The site on this aspartyl/asparaginyl beta-hydroxylase domain-containing protein from Alphaproteobacteria poses a mixed chemical problem. Arginines, histidines and acids lie among aromatic side chains and loops with exposed backbone, so an antibody Fv has to cover nonpolar surface while finding partners for the polar groups it buries. All structures and shifts in binding here are computed, not measured.

Target: MDIGVPIRPLGEVDAKPLIDKVKSLDAEVWNSCDLRQKAYDVHSDTKSIVLLFARGWPNVRVEQYPGWPHLAREAVPLMADIIKKHYTDGGSIIRAMVANLVKGGTISEHYDAAPSFKYGHRIHVPLQTNDKVRFLIEGKRHIMKVGEAYEINNLKDHAVYNEGDEDRYHLVFDYVPPEVA

Starting Fv: VH: EVQLVQSGAEVKKPGASVKVSCKASGYTLTDEWMHWVRQAPGQGLEWIGGIDPKDGETKYRQKFQGRVTMTADTSTSTVYMELSSLRSEDTAVYYCARQEEYYTEDSEINAINVWGQGTLVTVSS VL: DVQVTQSPSSLSASVGDRVTITCRSSQSSSEKNEPAMISWYLHKPGKAPQLLIYEEKKRASGVPDRFSGSGSGTDFTLTISSLQPEDFATYYCMQNFRYPLTFGQGTKVEIK

A model of the two together, with the target as the first chain:
């Protein structure tokens, strides 16, 4: 959604249960829970554990993906608390994932154009990051902290560079409020 | 590398049926919708329908409703399109095409972007 | 059903020319500033169609920068900024607003 600013801080969140759970997962979970078409067709700098996904355009359905049984117990309360505090309740989470930008990896500049992004709020919760991660929105760097939540303006050009020596994990989800749905 | 490989050319008589196969490799078949598009000689591209291999849901263009059946066999990573009651105007090259839907942190795509090589179906008396 | 109509039906151009093809949908986007689900394909005889542009403006992977898409409301444009010999083909727009998916009639681009 175009929120009129590059990024909106949503304050502190209790991310520790999810952080601990994500760090306990082995490579087999990461390999089995990713979007497989992404792993085959595009760059390998990112991996995702996908919990919820919306597909079948133009007749879209929200589906639970293989990441749901691994992370929903920890992720759902976190997302619900953010929604309750900052948005009109009673809408839908149409996408949810834990995204890993591997060490040295890059997400090239892009914007999100599908109609569901106009009405959806894209929310990031850093779970693991470092001071060499450069998150750019319209070419300007924004710093995101572990244990805080942020809404980003994903309709604007954005890129992410992980120039550090550690993987970067974010919870990423899209929320559509009930007045829009 | 994602690839779609279709069955070979077919020659049929009016009133017969044809079943064209489309074998997918390089991705998991149940992740994406598969579409069928044809081009008759001297004509443009025409969408026939699509299938979600995950649950077998189908959408057909109305003019083909009742004559087309799309199925998926996930054990062989293959989608099929069967067209019955063939007419001479069904002479065309038939393509399968995969819809990619990807919405993560790093990009967004919704596009029918990978096509099979095509299968010529000739209907002649 | 949503219909899409291309113009022109054919054109002739020289290598290096700027080429513009238009596509008009029978239904507008329902929302201001909403990107249209319009795609552009290149099709040569004996070959599979090749995706050039999706979601009105997004260039598909591996497609050269000379191809661009634009549009607003019901009117959409494919532009080839500097025509190359390999760009001789028939071009199709396609709408994916809703089922049934529909293609334009095609625009044949002939190169000297």
């Amino acid at each position: 959604m175009d929120i009129g600013v590059p990024i909106r801080p949503l304050g502190e969140v209790d991310a520790k249960p999810l952080i601990d759970k994500v760090k306990s997962l082995d490579a087999e979970v990461w390999n089995s829970c990713d979007l497989r078409q992404k792993a085959y067709d595009v760059h390998s700098d990112t991996k995702s554990i996908v919990l919820l996904f919306a597909r079948g355009w133009p007749n879209v359905r929200v589906e639970q993906y293989p990441g749901w049984p691994h992370l929903a117990r920890e992720a759902v309360p976190l997302m619900a608390d953010i929604i309750k505090k900052h948005y009109t309740d009673g809408g839908s989470i149409i996408r949810a994932m834990v995204a890993n930008l591997v060490k040295g990896g890059t997400i090239s500049e892009h914007y999100d154009a599908a109609p569901s992004f106009k009405y959806g709020h894209r929310i990031h919760v850093p779970l693991q990051t470092n001071d060499k991660v450069r998150f750019l929105i319209e070419g300007k760097r924004h710093i995101m902290k572990v244990g805080e939540a942020y809404e980003i303006n994903n309709l604007k050009d954005h890129a992410v560079y992980n120039e550090g020596d550690e993987d970067r994990y974010h919870l990423v989800f899209d929320y559509v409020p009930p007045e829009v749905a | 590398e994602v690839q779609l490989v279709q069955s070979g050319a077919e020659v049929k008589k009016p009133g017969a049926s044809v079943k064209v196969s489309c074998k997918a490799s390089g991705y998991t078949l149940t992740d994406e919708w598969m579409h069928w598009v044809r081009q008759a000689p001297g004509q443009g591209l025409e969408w026939i329908g699509g299938i979600d291999p995950k649950d077998g849901e189908t959408k057909y263009r109305q003019k083909f409703q009742g004559r087309v059946t799309m199925t998926a066999d996930t054990s062989t990573s293959t989608v099929y399109m069967e067209l019955s009651s063939l007419r001479s105007e069904d002479t065309a090259v038939y393509y399968c095409a995969r819809q990619e839907e990807y919405y993560t942190e790093d990009s967004e795509i919704n596009a029918i972007n990978v096509w099979g090589q095509g299968t010529l179906v000739t209907v002649s008396s | 059903d949503v219909q899409v109509t291309q113009s022109p039906s054919s054109l002739s151009a020289s290598v290096g020319d700027r080429v513009t093809i238009t596509c008009r949908s029978s239904q507008s986007s329902s929302e201001k500033n909403e990107p249209a689900m319009i795609s552009w394909y290149l099709h040569k005889p004996g070959k599979a169609p090749q995706l050039l542009i999706y979601e009105e403006k997004k260039r598909a992977s591996g497609v050269p920068d000379r191809f661009s898409g634009s549009g607003s409301g019901t009117d959409f444009t494919l532009t080839i900024s500097s025509l190359q010999p390999e760009d001789f083909a028939t071009y199709y727009c396609m709408q994916n607003f809703r089922y049934p998916l529909t293609f334009g009639q095609g625009t044949k681009v002939e190169i000297k």

Numbering runs sequentially along each chain and follows no antibody scheme. Binder residues are marked VH or VL, and unmarked residues belong to the target. Each design is made from the baseline, the best sequence so far, and compared with it.

With E to D at VH position 108, the target is predicted to find the Fv a tighter partner. The CDR-H3 glutamate hydrogen bonds to the backbone of A113, while aspartate reaches the backbone of both A113 and A114. Either acid sits near the like charge of D112, so the gain probably reflects a better fit of the shorter side chain to this loop. This design becomes the baseline.

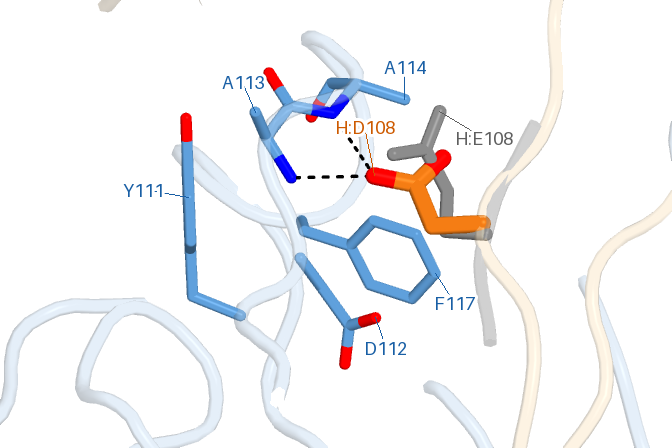
E to D at VH position 108 beside D112, A113, A114 and F117, with the old side chain gray, the new one orange and the target blue. Only one of the repeated predictions is pictured each time, with dashes for its possible hydrogen bonds; some don't hold up in repeat predictions, and the text doesn't count them.

D to F at VH position 106 is flagged for a large predicted affinity loss. Aspartate hydrogen bonds to S44 and T46. Phenylalanine gives up those bonds to lie among residues including I107, H110, F135 and H158, and the binding pose moves. The added packing apparently cannot replace the polar anchor.

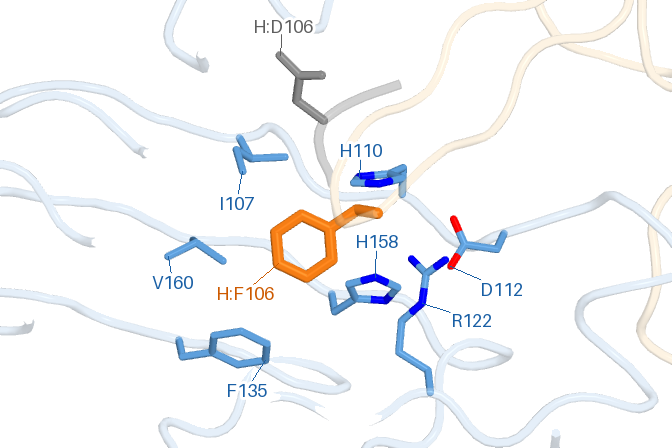
D to F at VH position 106 near I107, H110, F135 and H158, with the old binder overlaid on the new pose.

Modelled binding after E to P at VH position 105 moves sharply downward. Glutamate forms a salt bridge with R168, lies against A99, I107 and H124, and hydrogen bonds through its backbone to H110. The proline design yields no reliable pose, so lost charge and a constrained backbone are only plausible causes.

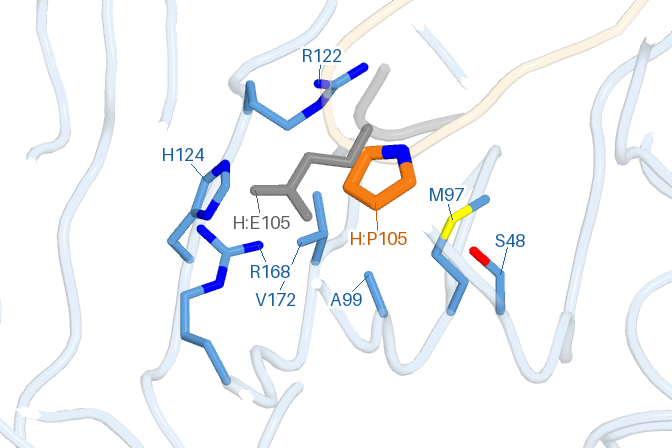
E to P at VH position 105, with A99, R122, H124 and R168.

For F to V at VL position 97, the predicted affinity flag reads up. The CDR-L3 phenylalanine rests on W57, whereas valine only grazes W57 and P58. Elsewhere, VH Y102 gains contact with K38 and VH T104 loses a backbone hydrogen bond to R122. Removing the ring may let neighbouring loops settle, though the contacts give no clear explanation. Valine is carried forward.

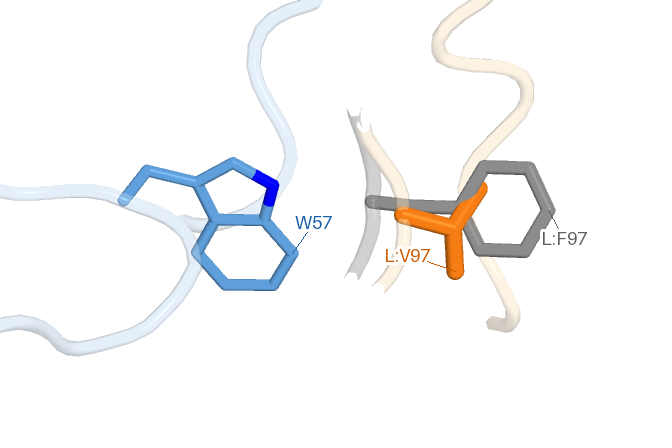
F to V at VL position 97, beside W57.

Engineering in D to K at VH position 31 is expected to make the Fv a looser partner. The CDR-H1 aspartate only brushes Q37 and R55, while lysine lies against R55 and makes a backbone hydrogen bond to it. Placing a positive charge beside arginine probably costs more than that contact returns.

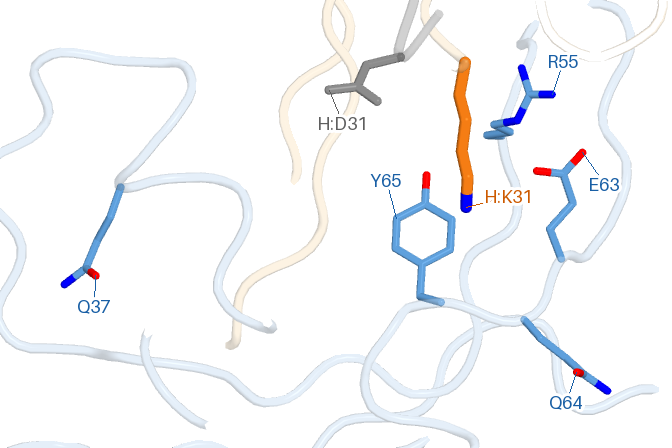
D to K at VH position 31, with Q37, R55 and E63.

E to Y at VH position 101 draws a flag for a large loss in computed affinity. Glutamate fits against R55 and G56 and hydrogen bonds to the backbone of G56 and W57. A bulky phenol is unlikely to reproduce that arrangement, but this design cannot be placed on the target with confidence.

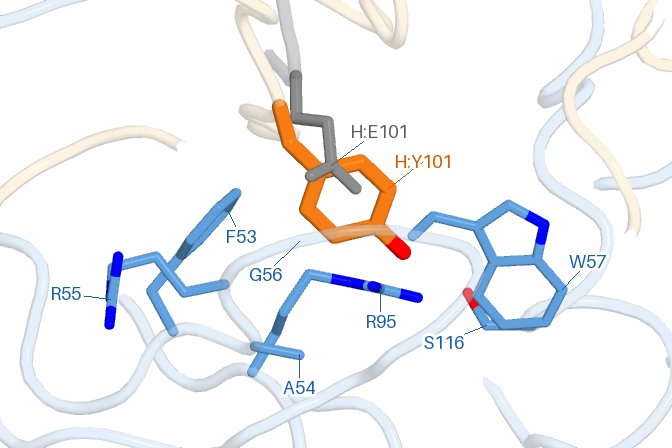
E to Y at VH position 101, with R55, G56 and W57.

Per the model, binding after V to L at VL position 97 moves neither up nor down. Both aliphatic side chains make only glancing contact with W57 and P58, so the extra carbon seems to add little. The baseline keeps valine.

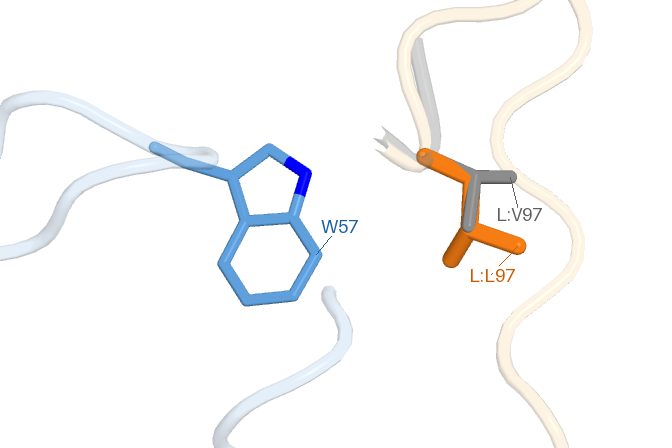
V to L at VL position 97, beside W57.

On M to S at VL position 37, predicted affinity is up. Both residues touch P115 from CDR-L1, and the new contacts appear elsewhere. K118 gains a hydrogen bond with the backbone of VL A36 and a salt bridge with VL E56, while VH W33 meets N59. The smaller side chain may let VL approach the helix bearing K118. Serine joins the baseline.

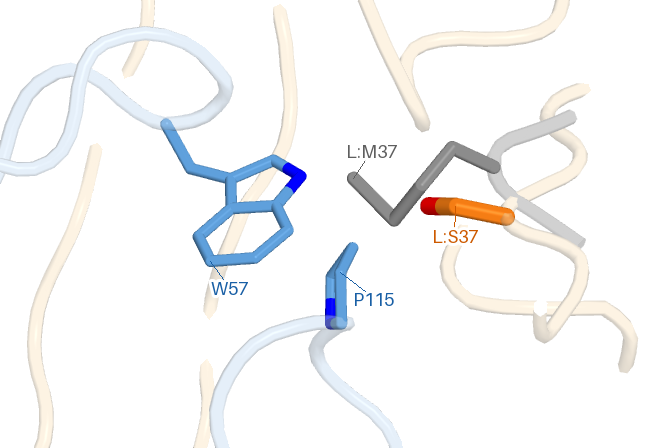
M to S at VL position 37, with W57 and P115.

With W to S at VH position 33, the target is predicted to find the Fv an essentially unchanged partner. Tryptophan covers G56 and N59, while serine scarcely reaches G56. VH E57 gains packing against R61, so either this compensates or the ring contributes little. Tryptophan stays.

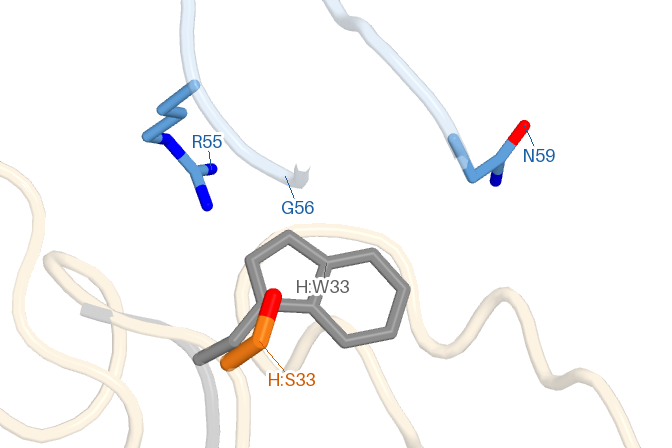
W to S at VH position 33, with R55, G56 and N59.

D to Y at VH position 31 is flagged for a predicted affinity loss. In the current baseline, aspartate makes a backbone hydrogen bond to R55, which tyrosine keeps while adding packing. However, the backbone bonds from VH T30 to R55 and from VL V97 to W57 disappear. As with lysine, removing an acid near basic target residues may be the cost.

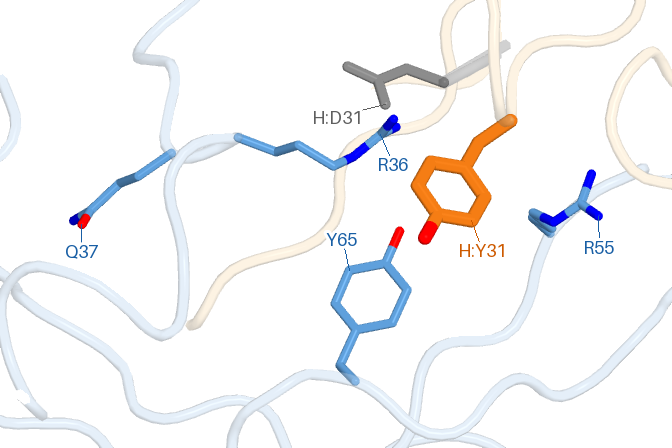
D to Y at VH position 31, with R36, Q37, R55 and Y65.

Computed binding after N to Y at VH position 110 moves upward. Asparagine hardly reaches W57, A114 and P115. Tyrosine packs against them all and hydrogen bonds to the W57 backbone, although VL N96 loses its own bond to W57. The ring appears to fill a gap between two stretches of the target, and this design becomes the baseline.

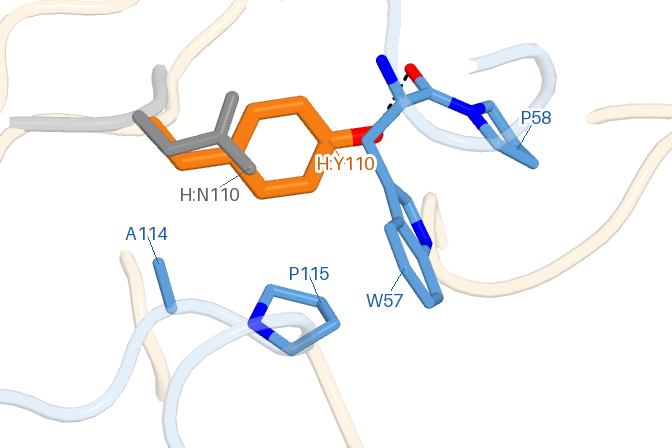
N to Y at VH position 110, with W57, P58, A114 and P115.

For D to P at VH position 108, the predicted affinity flag reads steeply down. Proline still touches D112 and F117 but cannot make aspartate's hydrogen bonds to the A113 and A114 backbone. VH E105 also loses its backbone bond to H110, suggesting that the disturbance spreads along CDR-H3.

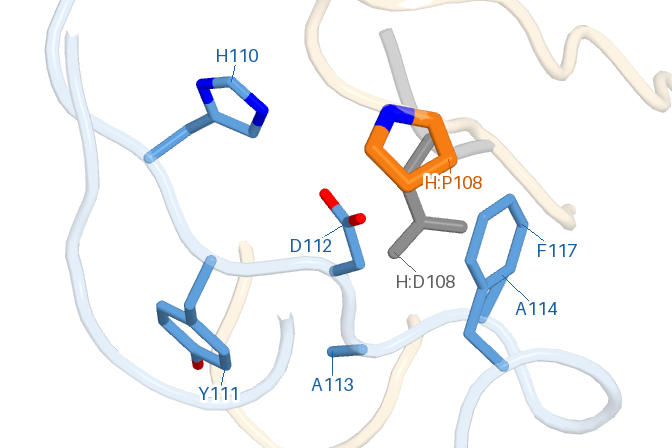
D to P at VH position 108, with D112, A113, A114 and F117.

Engineering in D to Q at VH position 108 is expected to make the Fv a much looser partner. Glutamine leaves A113 and A114 and hydrogen bonds to R95 and the A54 backbone. Neither these bonds nor relief from the charge of D112 seems to repay the loss.

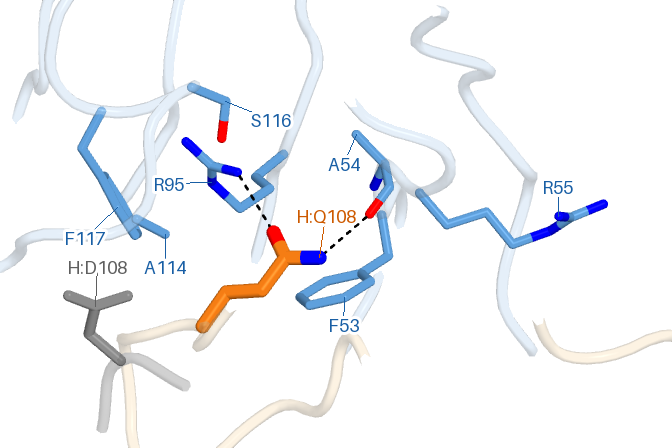
D to Q at VH position 108, with A54, R95, A114 and F117.

P to L at VL position 35 is flagged as about neutral for predicted affinity. Proline lies against P115, K118 and Y119, and leucine retains K118 and Y119. This helical surface seems to accept either nonpolar residue, and proline stays.

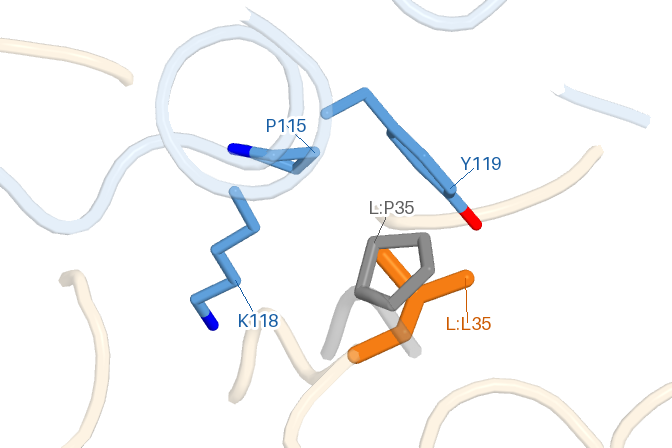
P to L at VL position 35, with P115, K118 and Y119.

Per the model, binding after D to E at VH position 31 holds level. Aspartate now rests against K38, whereas glutamate forms a salt bridge with R36. Set beside lysine and tyrosine, this suggests that negative charge matters more here than the exact partner. The baseline keeps aspartate.

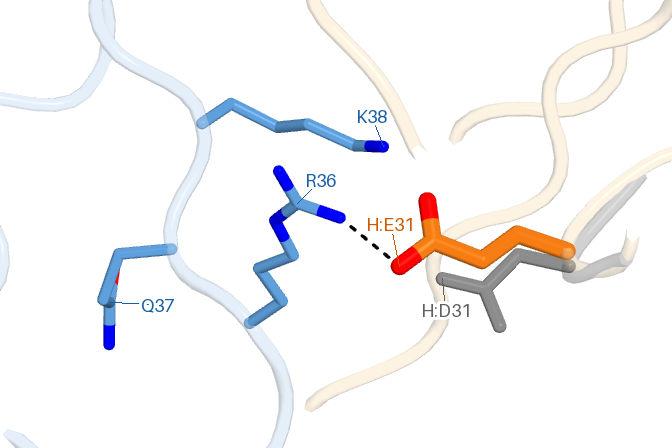
D to E at VH position 31, with R36, Q37 and K38.

On Y to W at VH position 103, predicted affinity is down. Tyrosine sits among F53, R95, A114 and F117. Tryptophan trades A114 for A96 and M97, while VH E105 loses contact with H124 and VL V97 loses its backbone bond to W57. The larger ring may push other parts of the interface out of place.

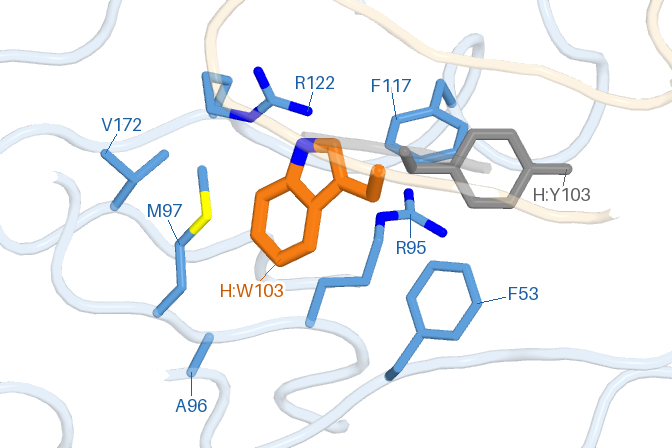
Y to W at VH position 103, with F53, R95, M97 and F117.

With D to V at VH position 108, the target is predicted to find the Fv a far looser partner. Valine lies against F53, R95 and F117 without bonding to A113 or A114, and VH Y103 loses contact with A114 and F117. As with proline and glutamine, the missing bonds to the target backbone are the likely cause.

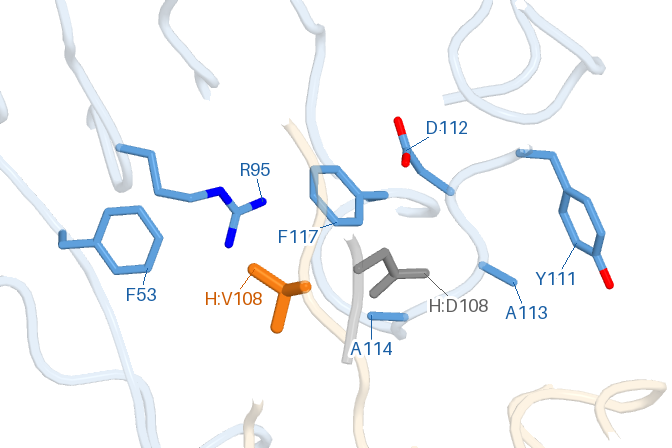
D to V at VH position 108, with F53, R95, A113, A114 and F117.

The best design overall combines E to D at VH position 108, N to Y at VH position 110, M to S at VL position 37 and F to V at VL position 97. Its predicted binding is far better than that of the starting Fv, and its interface is modelled with confidence.

Final Fv: VH: EVQLVQSGAEVKKPGASVKVSCKASGYTLTDEWMHWVRQAPGQGLEWIGGIDPKDGETKYRQKFQGRVTMTADTSTSTVYMELSSLRSEDTAVYYCARQEEYYTEDSDIYAINVWGQGTLVTVSS VL: DVQVTQSPSSLSASVGDRVTITCRSSQSSSEKNEPASISWYLHKPGKAPQLLIYEEKKRASGVPDRFSGSGSGTDFTLTISSLQPEDFATYYCMQNVRYPLTFGQGTKVEIK

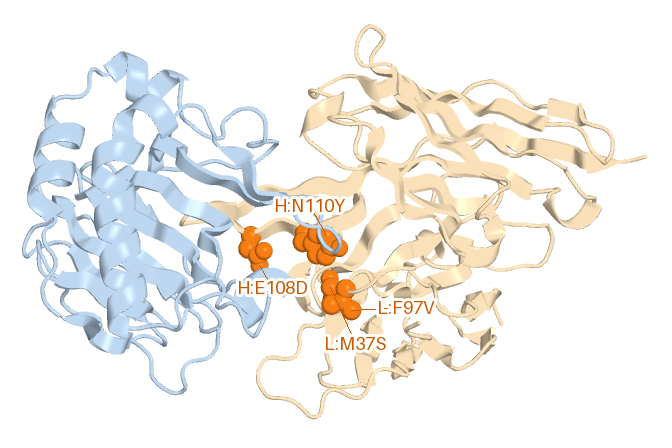
The whole final complex, with the target pale blue, the binder pale orange and side chains that differ from the start as orange spheres.

The predictions favor an acidic CDR-H3 with specific polar partners: VH E101 at the G56 and W57 backbone, VH E105 at R168, VH D106 at S44 and T46, and VH D108 at the A113 and A114 backbone, where aspartate does better than glutamate. Tyrosine suits VH position 103, against F53 and F117, and VH position 110, between W57 and P115. CDR-H2 adds salt bridges to R55, R61 and E63, though no design tests their worth.

Around this core, the predictions favor a small residue such as serine at VL position 37, valine or leucine at VL position 97, and either acid at VH position 31. VH position 33 and VL position 35 tolerate the replacements tried. The changes to avoid are enlarging VH Y103 to tryptophan, removing the acid at VH position 31 and, above all, exchanging those CDR-H3 acids for proline, aromatic or other neutral residues, even where the replacement offers new packing.